The target was a MarR-family DNA-binding transcriptional regulator from Bacillales.

Target sequence: MSSDNSSNEPRKQEIIQEIQGLIERIAFKFKQRMNHPQSDYQLAGGQIFVIMMLNKMGSCNASDIANKLGVTSGAVTGLTDKLVNLGLMNRIRSEEDRRVVHFSLTEKGMELSKQIFQERMNKMMNVFSELKEEDLEKMMDVFTKLDAVLN

Starting minibinder sequence: MSEEEIERLFELYLDIVFGSDEEFRRALRRLKEEGPKMSPEARAMFAFFTLLAIRGGLPEIRRIYFEFL

Structure prediction before any mutation:
Amino acid sequence: MSSDNSSNEPRKQEIIQEIQGLIERIAFKFKQRMNHPQSDYQLAGGQIFVIMMLNKMGSCNASDIANKLGVTSGAVTGLTDKLVNLGLMNRIRSEEDRRVVHFSLTEKGMELSKQIFQERMNKMMNVFSELKEEDLEKMMDVFTKLDAVLN
Amino acid sequence: MSEEEIERLFELYLDIVFGSDEEFRRALRRLKEEGPKMSPEARAMFAFFTLLAIRGGLPEIRRIYFEFL
Repeated sequence: MSSDNSSNEPRKQEIIQEIQGLIERIAFKFKQRMNHPQSDYQLAGGQIFVIMMLNKMGSCNASDIANKLGVTSGAVTGLTDKLVNLGLMNRIRSEEDRRVVHFSLTEKGMELSKQIFQERMNKMMNVFSELKEEDLEKMMDVFTKLDAVLN
Repeated sequence: MSEEEIERLFELYLDIVFGSDEEFRRALRRLKEEGPKMSPEARAMFAFFTLLAIRGGLPEIRRIYFEFL
């Protein structure tokens, strides 16, 4: 039978399409909100990712960064040039082994990574603080079911 | 929120996003164990922030967290 509403499948597909649209809009709004207060440095998302990664790892070579970002080692140079020029990262090439380039955060870079996290966290907490506890519990229930299905 | 609490949450975030499989699993256990000490908003935020920050979208979350999708 065609598009008769006596079956769950047409209604379910309609709901799934609406959920897809909501997810896309919500993701876009979260991205805009998280990017808004990069006031002093104007960093791209990939550059912020590198700063956060280096805070965790302490020190990385260019291959580590390239692998984590899914880019070539040559692309790492362009991505990191601004961070080095701004005094947020150190880049050291060994004269004895010129293939070895190490990156680490400066003290300024470490402080920026914490500041960015704190700003992002505060913005996200403000969003969730406007939701009722009942709605947060419903959200948790749905995600728990999704986790079980994706087993 | 105190400076100390922010530092703890930052370390937890870094373990989830950049940590080894073992560090990631420990971070998830810490979230479960420390959940009653966190506000409901912070717990929900941490779940969504981790999901969104890793790869910029929801479809890749399972792959990153469990290495298989």

All structures and binding effects described here were computed rather than measured.

The first design combined F10S and R62L. Binder Phe10, in helix 1, lay against target Met52, Asn55, Ser113, Lys114 and Phe117, while binder Arg62, in helix 4, had no lasting partner. So mutated, the binder was predicted to bind less strongly, and no reliable pose emerged. Losing the large ring was the likelier cause, though the mutations were not separated.

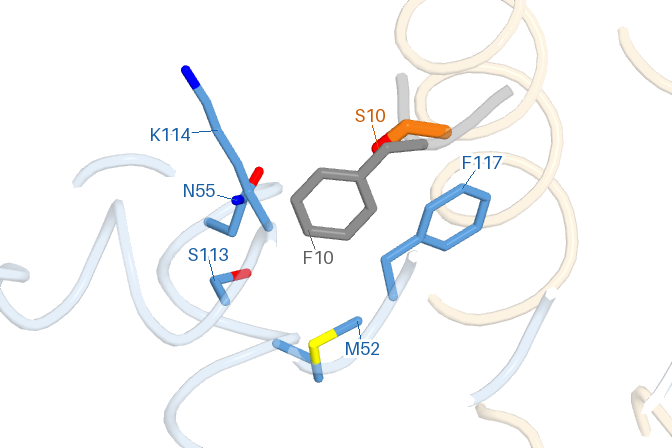
F10S, with the old side chain gray, the new one orange, and target Met52, Asn55, Ser113, Lys114 and Phe117 blue. Only one of the repeated predictions is pictured each time, with dashes for its possible hydrogen bonds; the text goes by what most predictions agree on, which may be fewer bonds.

I6Y and F18Y placed tyrosines in helix 1, where Ile6 had touched target Gln118 and Met121, and Phe18 target Phe49, Met52, Met53 and Lys56. The variant was expected to bind about as tightly as the running best, still the starting design. Its pose was too uncertain to explain why.

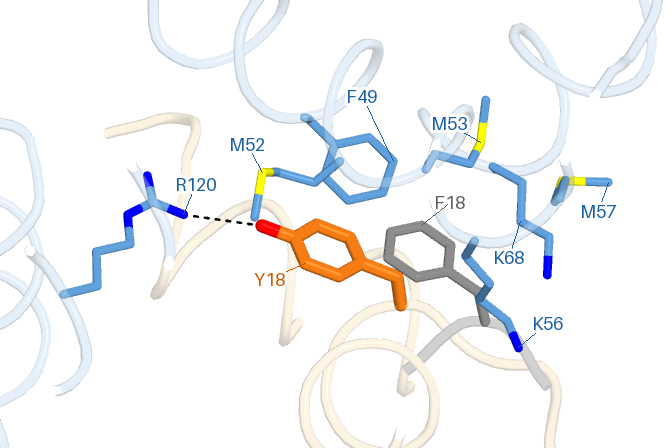
F18Y among target Phe49, Met52, Met53 and Lys56.

E7R and Y13N replaced helix 1's Glu7, salt-bridged to target Lys114, and Tyr13, which rested on target Phe117. The prediction classed the pair as affinity-reducing. No dependable pose was found, but charge repulsion or the lost aromatic contact could have been responsible.

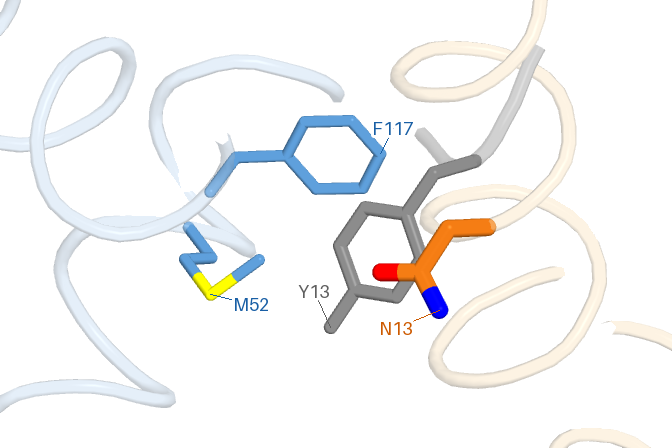
Y13N beside target Met52 and Phe117.

E23N neutralized a helix 2 glutamate that paired with target Lys56. The modelled association was weaker than in the running best. The new contacts were uncertain, but asparagine's inability to form that salt bridge offered a likely reason.

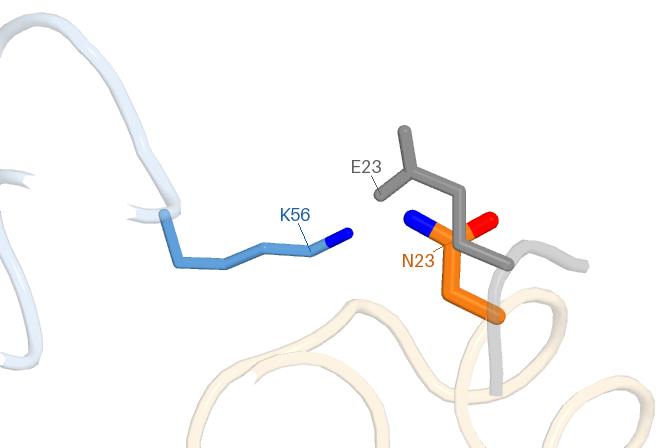
E23N near target Lys56.

F49I changed the binder's own Phe49, in helix 3, which met target Met34, Phe117 and Arg120. Computed affinity was essentially unchanged, and the mutation was not kept. In a shifted pose, binder Ile49 reached target Met124 and binder Leu51 gained target Phe143, perhaps compensating for the ring.

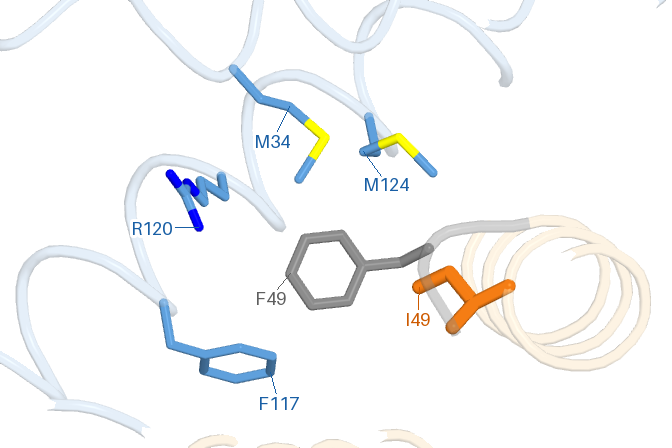
F49I with target Met34, Phe117, Arg120 and Met124.

Y13D and M45L altered the binder's Tyr13, beside target Phe117, and its helix 3 Met45, nestled among target Met121, Met124, Met125 and Phe128. With these mutations, the binder was predicted to bind less strongly and could not be placed reliably. Both designs lacking Tyr13 fared worse, hinting that its ring mattered, although neither isolated it.

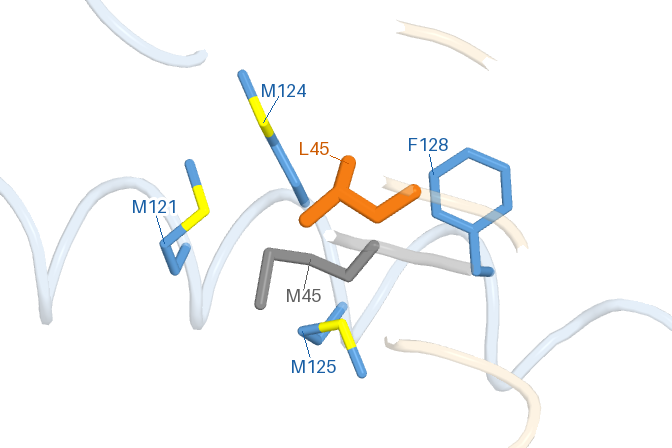
M45L among target Met121, Met124, Met125 and Phe128.

F10M revisited the binder ring lying between target Met52, Asn55, Ser113, Lys114 and Phe117. This variant was expected to bind about as tightly as the running best, which stayed in place. Methionine retained target Ser113, Lys114 and Phe117, though the pose moved and binder Glu3 and Glu7 lost contacts with Lys114. A large nonpolar side chain apparently sufficed here.

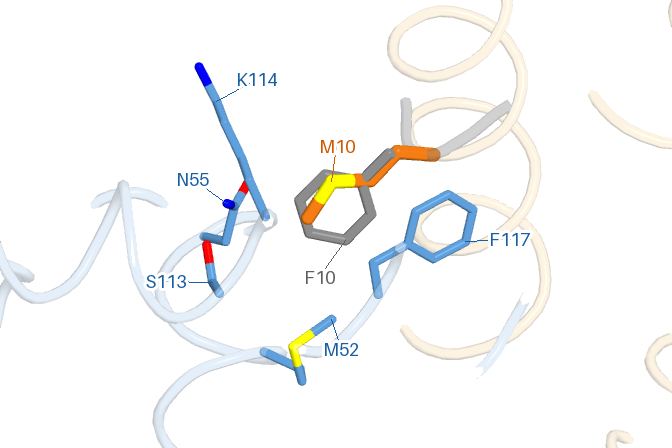
F10M with target Met52, Asn55, Ser113, Lys114 and Phe117.

L52V shortened a helix 3 leucine that leaned on target Phe30. It was predicted to be strongly affinity-enhancing and became the running best. The binder resettled, bringing its Val52, Ala42, Phe48 and Leu51 against target Ala27, Met125, Ile26 and Ile23, respectively, while its Phe49 left target Met34. The smaller side chain probably let the whole helix seat better.

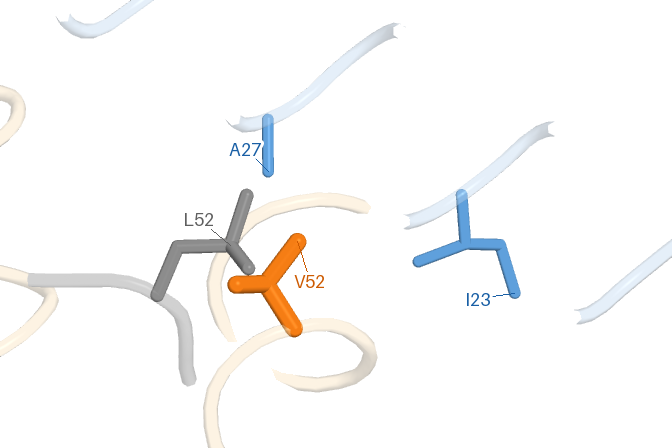
L52V near target Ile23 and Ala27, with the old binder laid onto the new pose.

V52E put a carboxylate where that valine touched target Ala27. The computed association was far weaker than in the running best, with no trustworthy pose. Burying a charge against this nonpolar surface was presumably costly, and valine stayed.

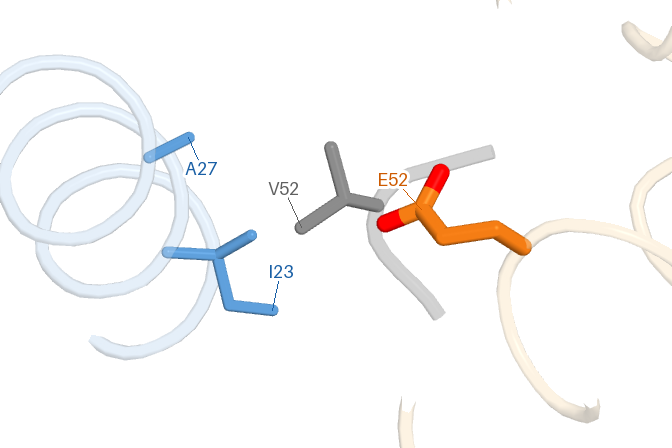
V52E near target Ile23 and Ala27, superimposed on the earlier pose.

L51I and E67R changed binder Leu51, against target Ile23 and Phe143, and helix 4's Glu67, salt-bridged to target Lys31. The calculation gave a loss in affinity. As the pose shifted, Ile51 kept only target Phe143, and Arg67 merely grazed target Gly70. Binder Ala42 and Val52 lost their packing, and binder Arg55 its salt bridge to target Glu24. Either altered branching or charge reversal could have unseated the binder.

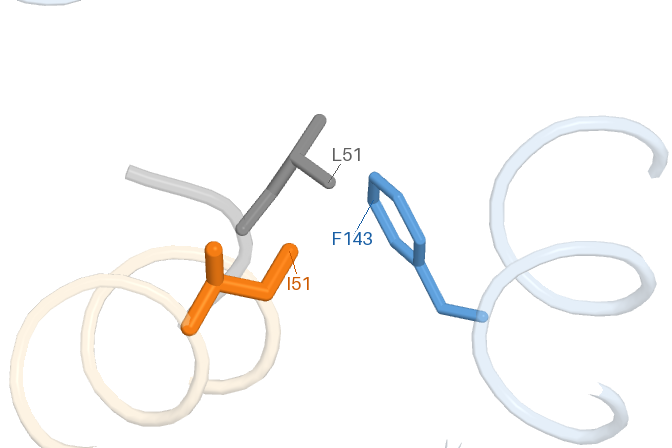
L51I beside target Phe143, with the old binder laid onto the new pose.

D15Q and F18V replaced helix 1's Asp15, paired with target Lys56, and Phe18, which covered target Phe49, Met52, Met53 and Lys56. Thus altered, the binder was predicted to bind far less strongly, and its placement was unresolved. Removing both charge and bulk probably stripped this patch of its partners.

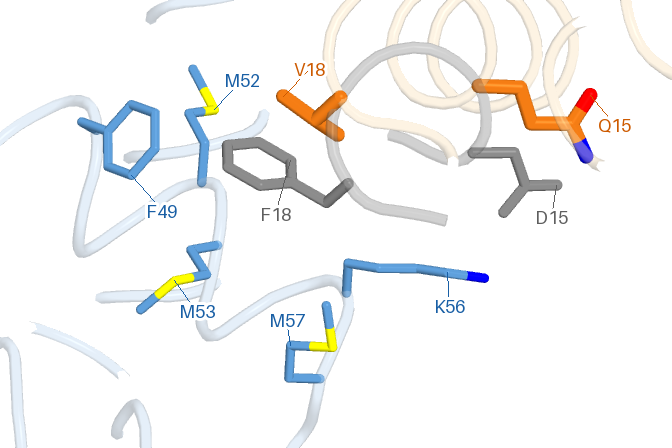
D15Q and F18V near target Phe49, Met52, Met53 and Lys56, superimposed on the earlier pose.

L14K and E41P changed binder Leu14, against target Met52, Asn55 and Lys56, and binder Glu41, against target Phe128, Ser129 and Leu136. The variant was expected to bind more tightly and became the running best. Lys14 hydrogen-bonded to target Asn55, Pro41 kept the glutamate's partners, and binder Ile6 and Tyr13 gained target Phe117 and Met52, respectively. The hydrogen bond may have helped, as may an uncharged, rigid proline near the start of helix 3.

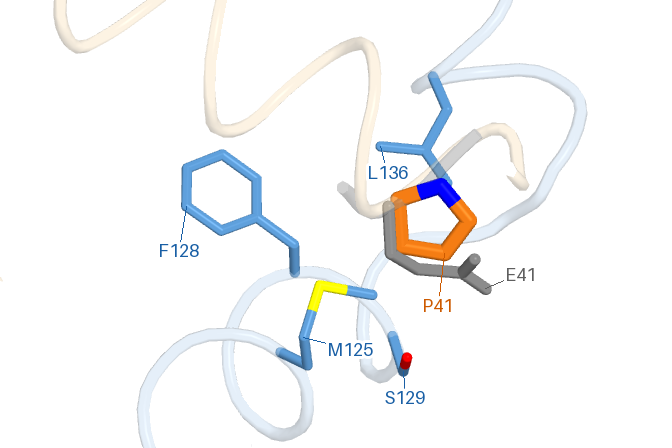
E41P with target Met125, Phe128, Ser129 and Leu136.

L12I and F49I altered helix 1's Leu12, which had no persistent target contact, and binder Phe49, now against target Met124. The pair was predicted to be strongly affinity-reducing. Neither isoleucine engaged the target steadily, and binder Phe66 and Glu67 lost their packing on target Phe49 and Lys31. Since F49I had been neutral earlier, either L12I or the changed surroundings may have disturbed helix 4.

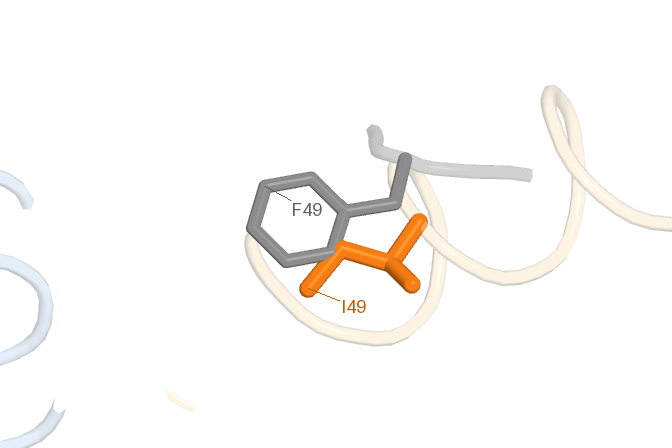
F49I, with the old binder laid onto the new pose and no target residue close enough to draw.

F18Y and E67H changed binder Phe18, on target Phe49, Met52, Met53 and Lys56, and binder Glu67, paired with target Lys31. The modelled association was far weaker than in the running best. Tyr18 kept the same neighbours, but His67 found no steady partner, and binder Tyr13 and Leu69 lost target Met52 and Phe117. The broken salt bridge seemed the likelier cause, as an earlier design had tolerated Tyr18.

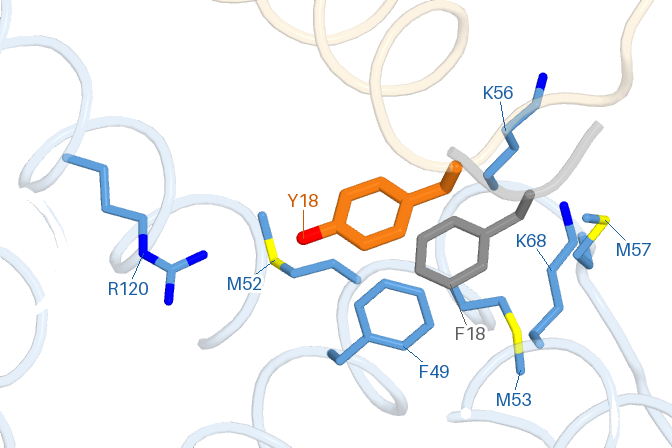
F18Y beside target Phe49, Met52, Met53 and Lys56.

I6E and F68L replaced binder Ile6, on target Phe117 and Gln118, and helix 4's Phe68, among target Ala27, Phe30, Lys31 and Met124. Computed affinity fell. Glu6 hydrogen-bonded to target Gln118, while Leu68 reached only target Phe30 and Lys31. The polar bond apparently did not repay the lost nonpolar packing.

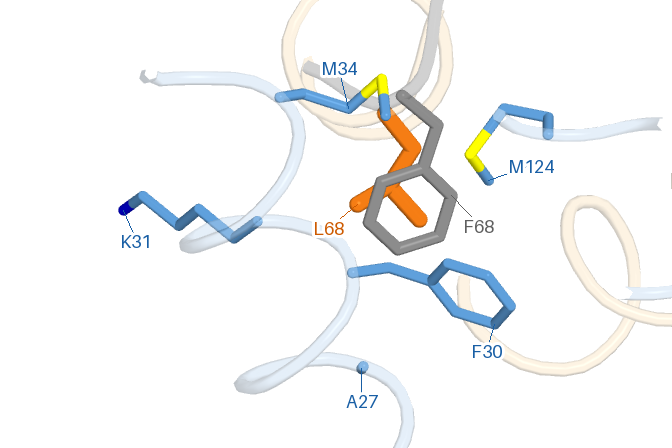
F68L among target Ala27, Phe30, Lys31 and Met124.

A53G removed a methyl group from helix 3 that made no lasting contact with the target. With this mutation, the binder was predicted to bind far less strongly. Gly53 also lacked a partner, but binder Glu7 lost its salt bridge to target Lys114, and binder Glu67 its packing on target Lys31. The effect seemed indirect, perhaps through a loosened helix or core.

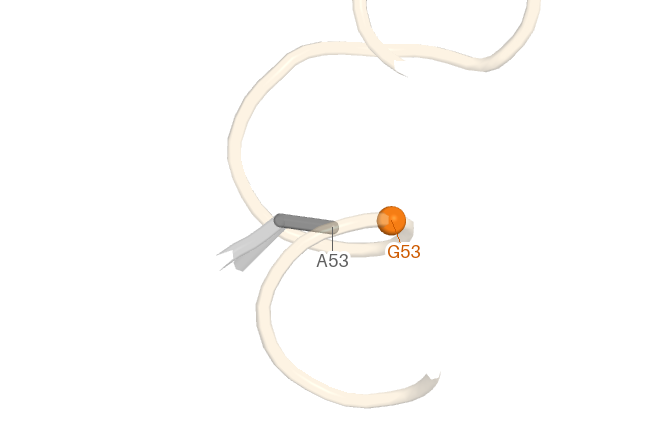
A53G, with the old binder laid onto the new pose and no target residue within drawing range.

A42L and I64T changed helix 3's Ala42, which touched target Met125, and helix 4's Ile64, which had no regular target partner. The variant was expected to bind more tightly than the running best, and both mutations were kept. Leu42 stayed on target Met125, binder Met45 lost that contact, and Thr64 remained unengaged. Leucine may have covered the methionine more fully, but the contacts did not settle the cause.

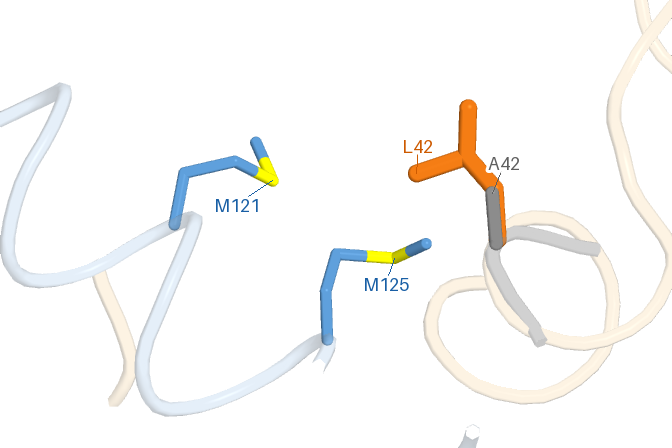
A42L beside target Met121 and Met125.

The best design overall carried L14K, E41P, A42L, L52V and I64T. It had a confidently modelled interface and was predicted to bind far more strongly than the start.

Final sequence: MSEEEIERLFELYKDIVFGSDEEFRRALRRLKEEGPKMSPPLRAMFAFFTLVAIRGGLPEIRRTYFEFL

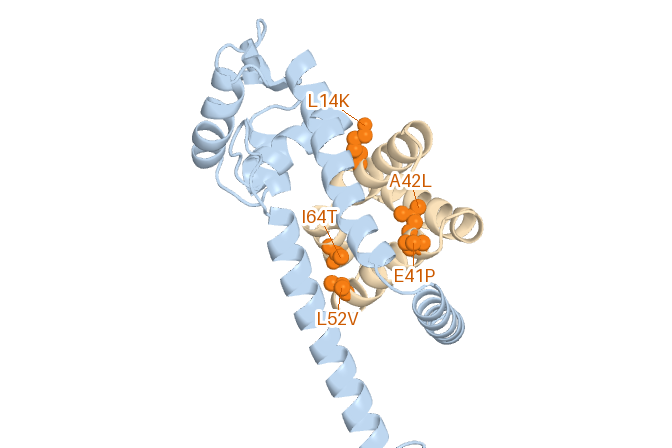
The final complex, with the target pale blue, the binder pale orange and the side chains changed from the start as orange spheres.

The predictions favored a broad nonpolar face with polar partners at its edges. In binder helix 1, this meant phenylalanine or methionine at position 10 and aromatic rings at 13 and 18, covering the surface around target Met52 and Phe117. In helix 3, it meant Pro41, Leu42, Met45, Phe48 and Leu51 along the target's methionines and phenylalanines and, most clearly, a compact valine at 52 against target Ala27. Helix 4 contributed the bulky Phe68 beside target Phe30. The favored polar pairings joined binder Asp15 and Glu23 to target Lys56, binder Glu67 to target Lys31, and binder Lys14 to target Asn55. Single mutations argued against glutamate at binder position 52, glycine at 53 and loss of the acid at 23. Paired mutations argued, less certainly, against replacing the interface rings with small side chains or giving up the acid at 67.